Side-chain substitutions in a minibinder against an RES domain-containing protein

A loop phenylalanine, flanked by serine and glutamate, offered a distinctive hydrophobic foothold in an acid-rich site on the target, an RES domain-containing protein from Alphaproteobacteria. The binder was a three-helix protein of 93 residues.

Target sequence: MIEGPRDHTLIDALEGLATQAYEGRLWRVTRDGRDPTLFFAGGNRWDDGTFEVLYTSMSREGALAEMHYHVARGQPIAPSKIKYRLHELQVKIDGVLDLTDMSFLAGLGIDPATYGKLPYLKREGEYEACQKIGEAAHFLGSEDEADPSALLVPNARHDGSNMVIFGDYVSFEAVDHVKDHGVIDWTKI

Starting binder sequence: SLEAARAARAAEASHLSPEDQRLMKEADELYIELAELNGEARQLLKQAEALPEGSEEQRRVMAELAVVLAQVAERDEQLKQVRKEYKRRYRAQ

Predicted complex (target, then binder):
């Protein structure tokens, strides 16, 4: 059962963090034909499916590493038939909540030993703590720059960070598609 | 899906007061409506960007976009008020 943001210890910990602005480039890998700026409620690592988000990486290499891992998992012949594209975005986000400190995340229930390391079939067990944090941050969020409108989180596959943007708290103009870098050649990664 | 996830959360909310359940349901309904309206607005914006600037077709699409954006603004204000009240009641506990 998901209790939402009723854990006052979690809420207090997140309210103790300052937000910061980010204006700059973000990177996203999508399936060919998908809109790279589309927010969705997929129930992934940092969202419980009850609100729309956009998953991005702070670096080209981080975006590639994360999708490479995802593509290679469990399907030796399927990756060659599905084309993925690398996209460069420009954003202006006012309320970035910095959650990149793994010691802080461990205090909130993230297991550092398993972060990003469990097999695909066990990902729901790994995601539970992350999703609770994402829901709590979204509950605290608003369009006010002092409140969360995005999370900055550790990349599971690379030395770097991802940005998870809350669709509810950003305008249409906050995310702009700058460049389609084309289909990814995984043999050159 | 968004609808399914919010429905599942609402089904687990029987321990909340009747007023909190009402606010949650109202917020969920508004949120789903907003997601649909924002999706429509996004498609209209893309159509307008693909049309010649100043064309009659572009002006018609921009007029439709303006109507959808007004609906978004109305629902967004309603949702903000519902969320504000729910947060106020949550923090009073």
């Amino acid at each position: 059962m998901i209790e939402g943001p009723r854990d006052h210890t979690l809420i207090d910990a997140l309210e103790g963090l300052a937000t910061q602005a980010y204006e700059g480039r973000l990177w996203r890998v999508t399936r060919d034909g998908r809109d790279p700026t589309l927010f969705f409620a997929g129930g992934n690592r940092w969202d419980d499916g009850t609100f729309e988000v956009l998953y991005t990486s702070m670096s080209r290499e981080g975006a590639l590493a994360e999708m490479h891992y995802h593509v290679a998992r469990g399907q030796p012949i399927a990756p060659s038939k599905i084309k993925y594209r690398l996209h460069e975005l420009q954003v202006k986000i006012d309320g970035v909540l910095d959650l990149t400190d793994m010691s802080f995340l461990a205090g909130l229930g993230i297991d550092p030993a398993t972060y990003g390391k469990l097999p695909y079939l066990k990902r729901e067990g790994e995601y539970e703590a992350c999703q609770k944090i994402g829901e709590a941050a979204h509950f605290l969020g608003s369009e006010d720059e002092a409140d969360p409108s995005a999370l900055l989180v550790p990349n599971a596959r690379h030395d770097g960070s991802n940005m998870v943007i809350f669709g509810d708290y950003v305008s249409f103009e906050a995310v702009d598609h700058v460049k389609d870098h084309g289909v990814i050649d995984w043999t050159k990664i | 899906s968004l609808e399914a996830a919010r429905a599942a959360r609402a089904a687990e909310a029987s321990h909340l007061s009747p007023e909190d359940q009402r606010l949650m349901k109202e917020a969920d309904e508004l949120y789903i409506e907003l997601a649909e309206l924002n999706g429509e607005a996004r498609q209209l914006l893309k159509q307008a960007e693909a049309l010649p600037e100043g064309s009659e077709e572009q002006r018609r699409v921009m007029a439709e976009l303006a109507v959808v954006l007004a609906q978004v603004a109305e629902r967004d204000e309603q949702l903000k008020q519902v969320r504000k009240e729910y947060k106020r009641r949550y923090r009073a506990q």

That phenylalanine, F172, initially lay against binder residues A41 and L69. The binder's first helix met the target loop around T50, and its third ran past target F139. All structures and outcomes here were computed, and none was measured in an assay. Each trial altered the working design, meaning the best variant so far, and was judged against it.

Trial 1. R83M replaced a third-helix arginine that hydrogen-bonded to target Y169 and the backbone of H138 and F139. The predicted interaction suffered greatly, and the starting design was retained. The variant could not be placed reliably on the target, plausibly because methionine keeps much of arginine's length but none of its side-chain hydrogen-bond donors.

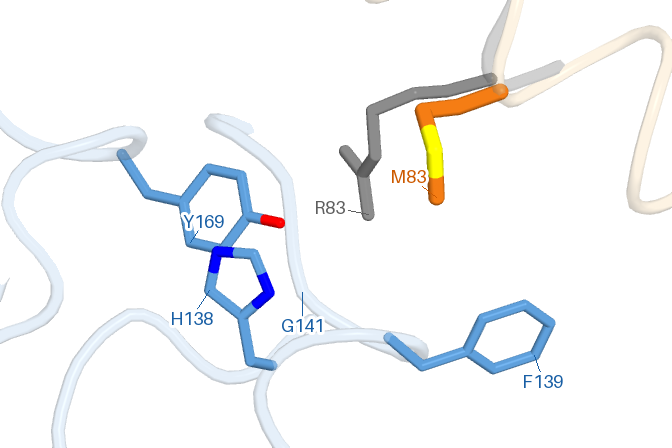
R83M laid onto the earlier pose near target H138, F139 and Y169, with the old side chain gray, the new one orange and target residues blue. Throughout, dashed lines are the polar contacts of just the one model drawn; the text follows the consensus of the predictions, so the two can differ.

Trial 2. A35V/E49K changed two second-helix residues: A35 grazed target E52, and E49 had no consistent partner. In the model, the pair left the binder far better at binding, and both substitutions entered the working design. V35 packed against E52, while K49 still lacked a partner. Binder R83 exchanged its backbone hydrogen bonds for a salt bridge to target D168. Fuller packing and a charge better suited to an acidic surface may both have helped, but their contributions were not separated.

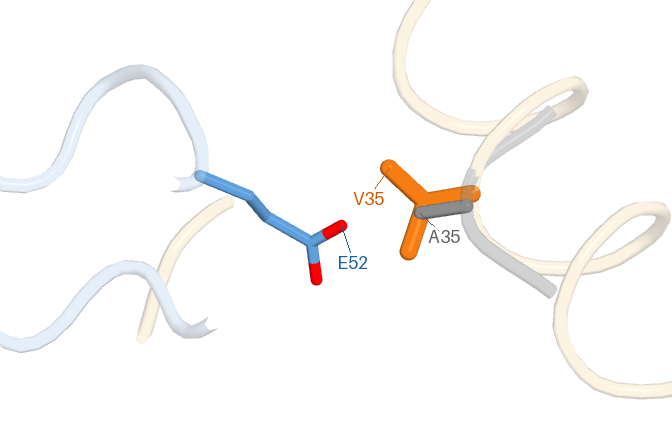
A35V beside target E52.

Trial 3. R83N/Q93V altered the arginine that now paired with target D168 and rested on Y169, along with the terminal glutamine, which brushed target H8. Predicted affinity was lost, and the pair was set aside. N83 made no lasting contact, while V93 remained as peripheral as the glutamine. Loss of the arginine's reach and charge was the likelier cause, consistent with trial 1, although Q93V could have contributed.

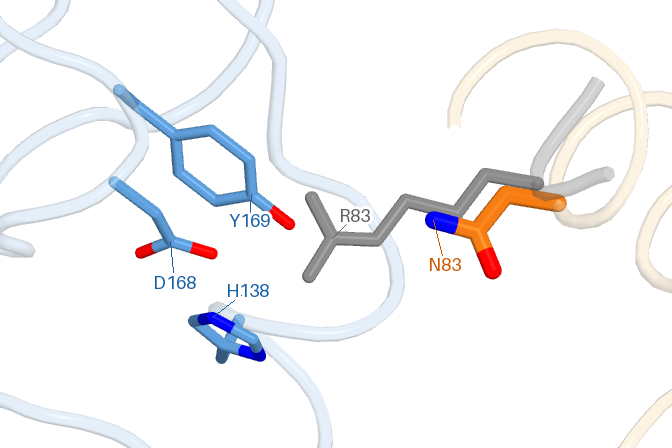
R83N with target H138, D168 and Y169.

Trial 4. R42Y replaced a second-helix arginine that formed a salt bridge with target D35 and lay against target L38. The variant was expected to stick about as well as the working design, which stayed unchanged. Tyrosine hydrogen-bonded to D35 and preserved the packing, apparently an even exchange.

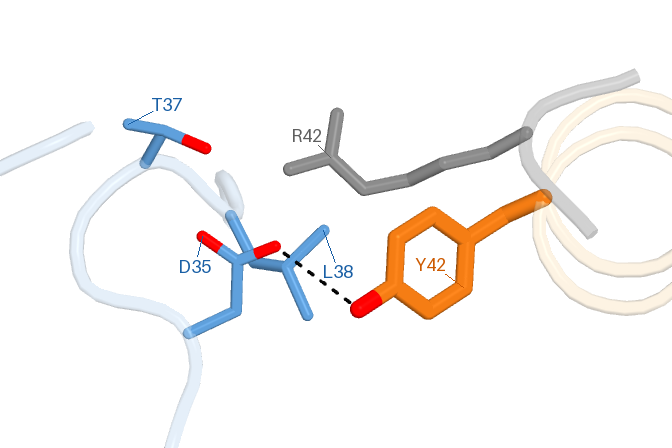
R42Y with target D35, T37 and L38.

Trial 5. Y90W enlarged a ring late in the third helix that hydrogen-bonded to target H8 and packed against H8, I11 and F139. The computed interaction was essentially unaffected, and tyrosine was kept. Tryptophan retained the packing and added target R6 but lacked the hydrogen bond, suggesting that either aromatic ring could cover this patch.

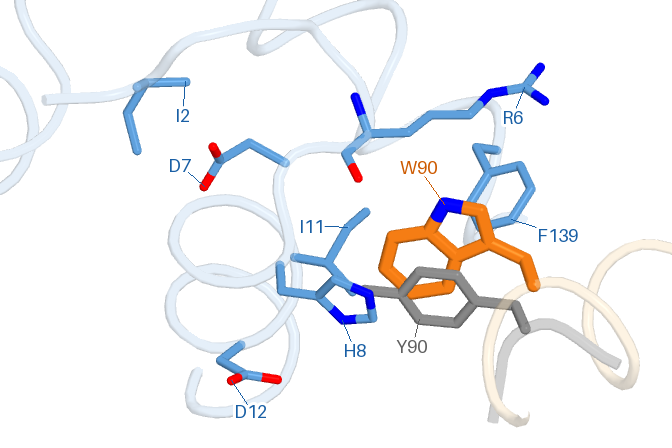
Y90W among target R6, H8, I11 and F139.

Trial 6. K87V shortened a third-helix lysine that lay along target F139 and L140 and hydrogen-bonded to the backbone of F139 and G141. The modelled binder appeared far worse at binding, so lysine stayed. Valine touched target F139 and E143 without those hydrogen bonds. The target backbone here probably favored a donor on a long, flexible side chain.

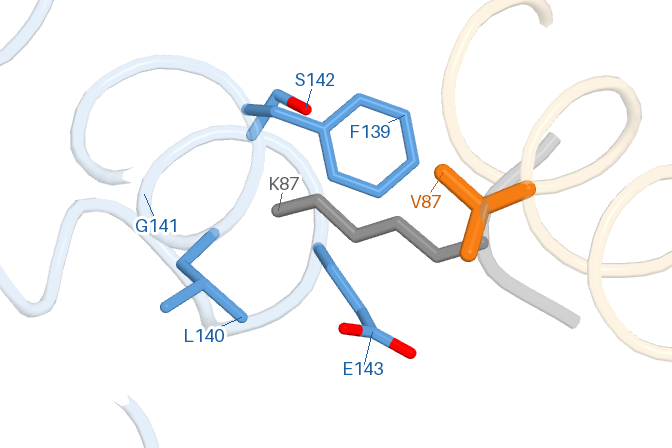
K87V with target F139, L140, G141 and E143.

Trial 7. L2Y replaced a leucine at the start of the first helix that nestled against target A41 and T50. Much of the predicted affinity was lost, and the substitution was dropped. No dependable bound arrangement emerged. The larger, more rigid tyrosine may have fitted poorly where leucine met these small loop residues.

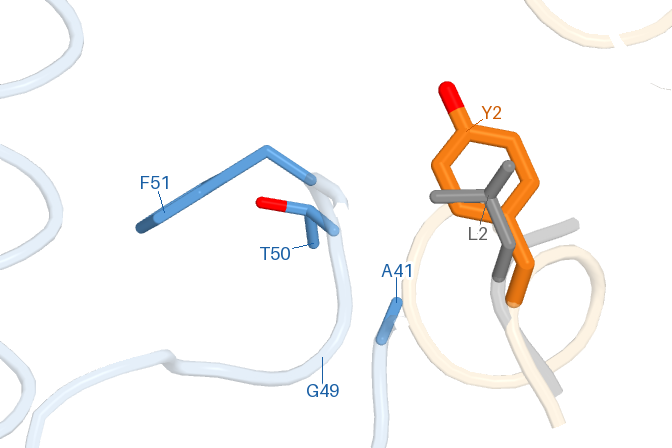
L2Y near target A41, G49, T50 and F51.

Trial 8. Y86Q removed a third-helix ring that rested against target R6 and F139. The binder bearing it was predicted to stick better, and it became the working design. Glutamine only skimmed F139 and gained no new partner, so the contacts did not explain the improvement.

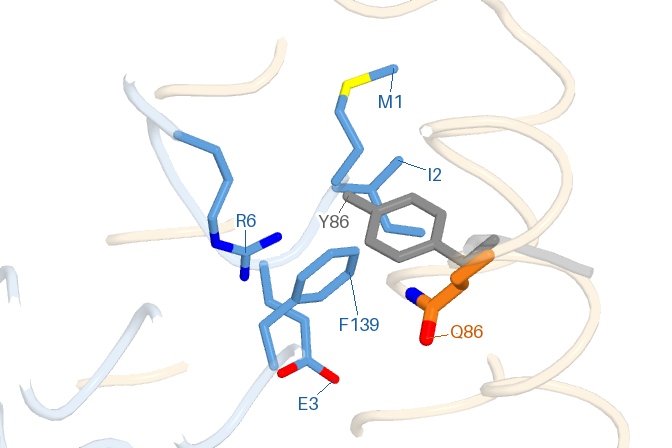
Y86Q near target E3, R6 and F139.

Trial 9. R9N/R91N replaced two arginines. In the first helix, R9 packed against and hydrogen-bonded to target T50 and paired with E135, though it lay near the like charge of target R6. In the third, R91 paired with target E15. The modelled interaction suffered severely, and both arginines were retained. The variant's placement was too uncertain to assign contacts. Removing salt bridges to an acidic target was a reasonable explanation, but neither substitution could be blamed individually.

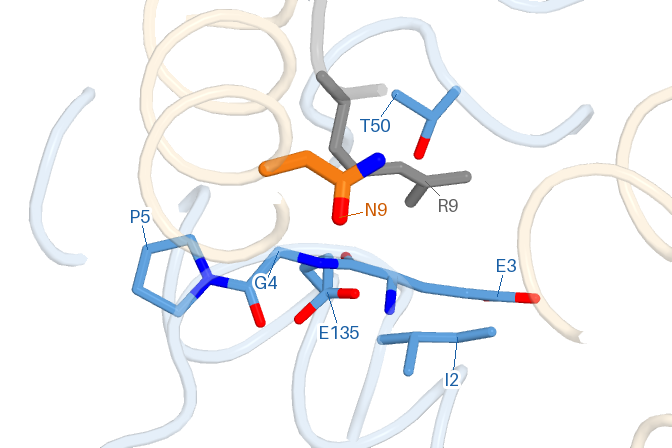
R9N laid onto the earlier pose near target P5, T50 and E135.

Trial 10. Y31W/K87R combined two conservative substitutions. Y31, in the second helix, packed against target F51 and D168 and hydrogen-bonded to the E52 backbone, while K87 now bonded to the backbone of target L140 and G141. In the model, the pair left the binder much worse at binding and was not kept. No trustworthy complex was obtained. Either larger side chain might have disturbed a closely fitted backbone hydrogen bond.

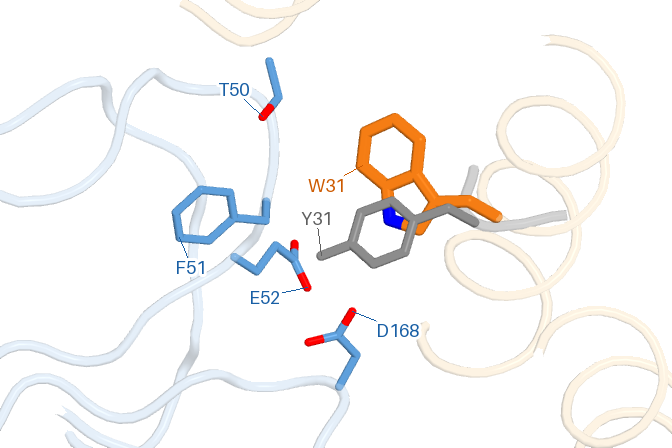
Y31W laid onto the earlier pose near target F51, E52 and D168.

Trial 11. N38L exchanged a second-helix asparagine touching target F172 for a nonpolar residue of similar size. Predicted affinity was gained, and the substitution was carried forward. Leucine packed against target D168. Binder R42 now reached target F39 and hydrogen-bonded to the G167 backbone, and binder L45 met target E173, although binder K87 lost its bond to target L140. Leucine favors helices more than asparagine does and may have seated this stretch more closely.

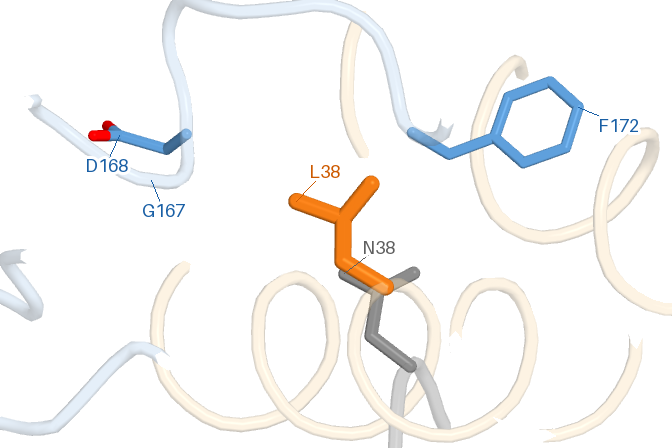
N38L with target G167, D168 and F172.

Trial 12. V35I added one carbon to the valine lying against target E52. The variant was expected to hold about as well as the working design, and valine remained. Isoleucine still touched E52. Binder R42 gained a hydrogen bond to the target V170 backbone while binder L38 left target D168, changes that perhaps offset each other.

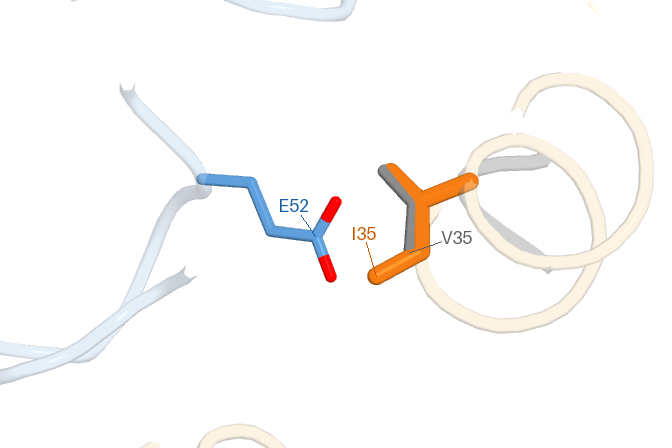
V35I beside target E52.

Trial 13. A41L/D76P changed a second-helix alanine that touched target F172 and a third-helix aspartate near the like charge of target E143. The predicted interaction deteriorated sharply, and neither substitution was adopted. The binder shifted, neither new residue held a contact, and binder L38 and R42 lost their contacts with target D168, F39 and G167. Leucine may have crowded F172, proline may have distorted its helix, or both.

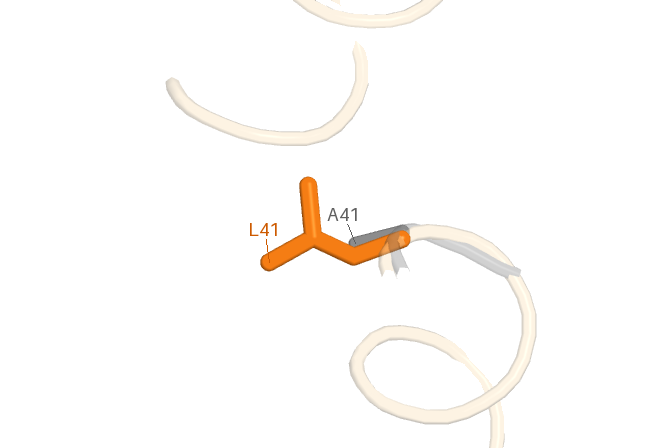
A41L, with the old binder laid onto the new pose and no target residue near enough to draw.

Trial 14. V35L again altered the valine against target E52, this time moving the branch point outward. The modelled binder appeared far poorer at binding, so valine was kept. Leucine still met E52, and binder L2 gained target F51, but the same contacts of binder L38 and R42 disappeared. Because the equally large isoleucine had been tolerated, shape probably mattered more than volume, with branching at the beta carbon preferred.

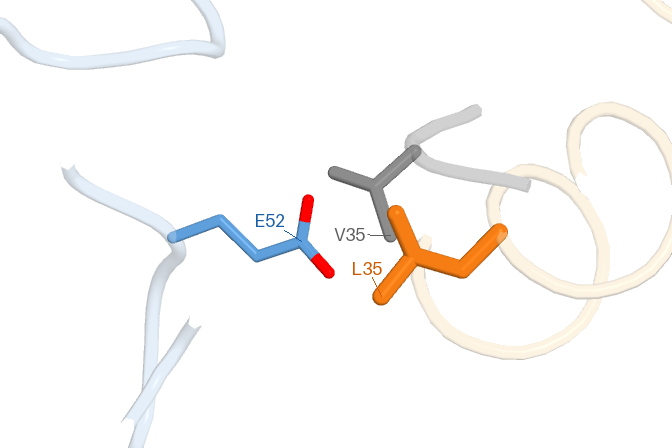
V35L beside target E52.

Trial 15. K49H replaced the second-helix lysine, which by this stage formed a salt bridge with target D176. Computed affinity fell steeply, and lysine was retained. Histidine found no stable partner, and binder L38 and R42 again lost those contacts. Shorter and mostly uncharged, histidine presumably could not sustain an ion pair that helped position the helix.

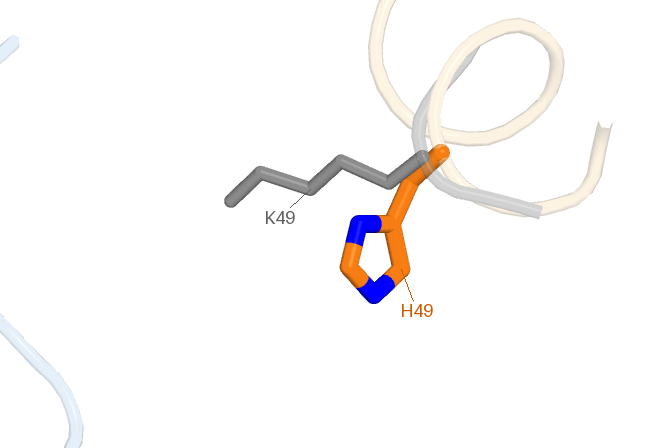
K49H, with the old binder laid onto the new pose and no target residue near enough to draw.

The best design overall carried A35V/N38L/E49K/Y86Q. Its interface was modelled with confidence, and it was predicted to bind far better than the starting design.

Final binder sequence: SLEAARAARAAEASHLSPEDQRLMKEADELYIELVELLGEARQLLKQAKALPEGSEEQRRVMAELAVVLAQVAERDEQLKQVRKEQKRRYRAQ

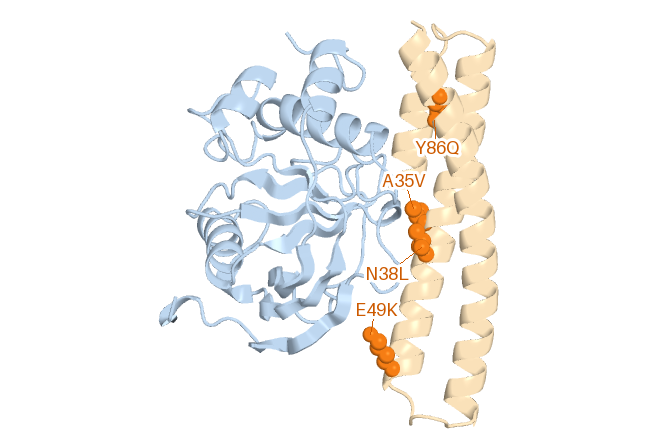
The final complex, with the target pale blue, the binder pale orange and side chains differing from the start shown as orange spheres.

The predictions favored long, positively charged side chains facing this target's acids. Binder R9, K46, K49, K80, R83 and R91 paired with target E135, D35, D176, E143, D168 and E15, respectively, and binder K87 donated hydrogen bonds to the target backbone. Single substitutions supported K49, R83 and K87 most directly.

The favored packing used leucine at binder positions 2 and 38, valine or isoleucine at 35, and tyrosine or tryptophan at 90. Binder Y31 lay against target F51, while binder A41, R42, L45, L65 and L69 surrounded target F172. Position 42 accepted tyrosine when tried, and position 86 fared better with glutamine than with tyrosine. The predictions argued against removing the key positive charges, placing tyrosine at 2 or placing leucine at 35. Less certainly, since they were tried only in pairs, they also disfavored larger residues at 31, 41 and 87 and proline at 76.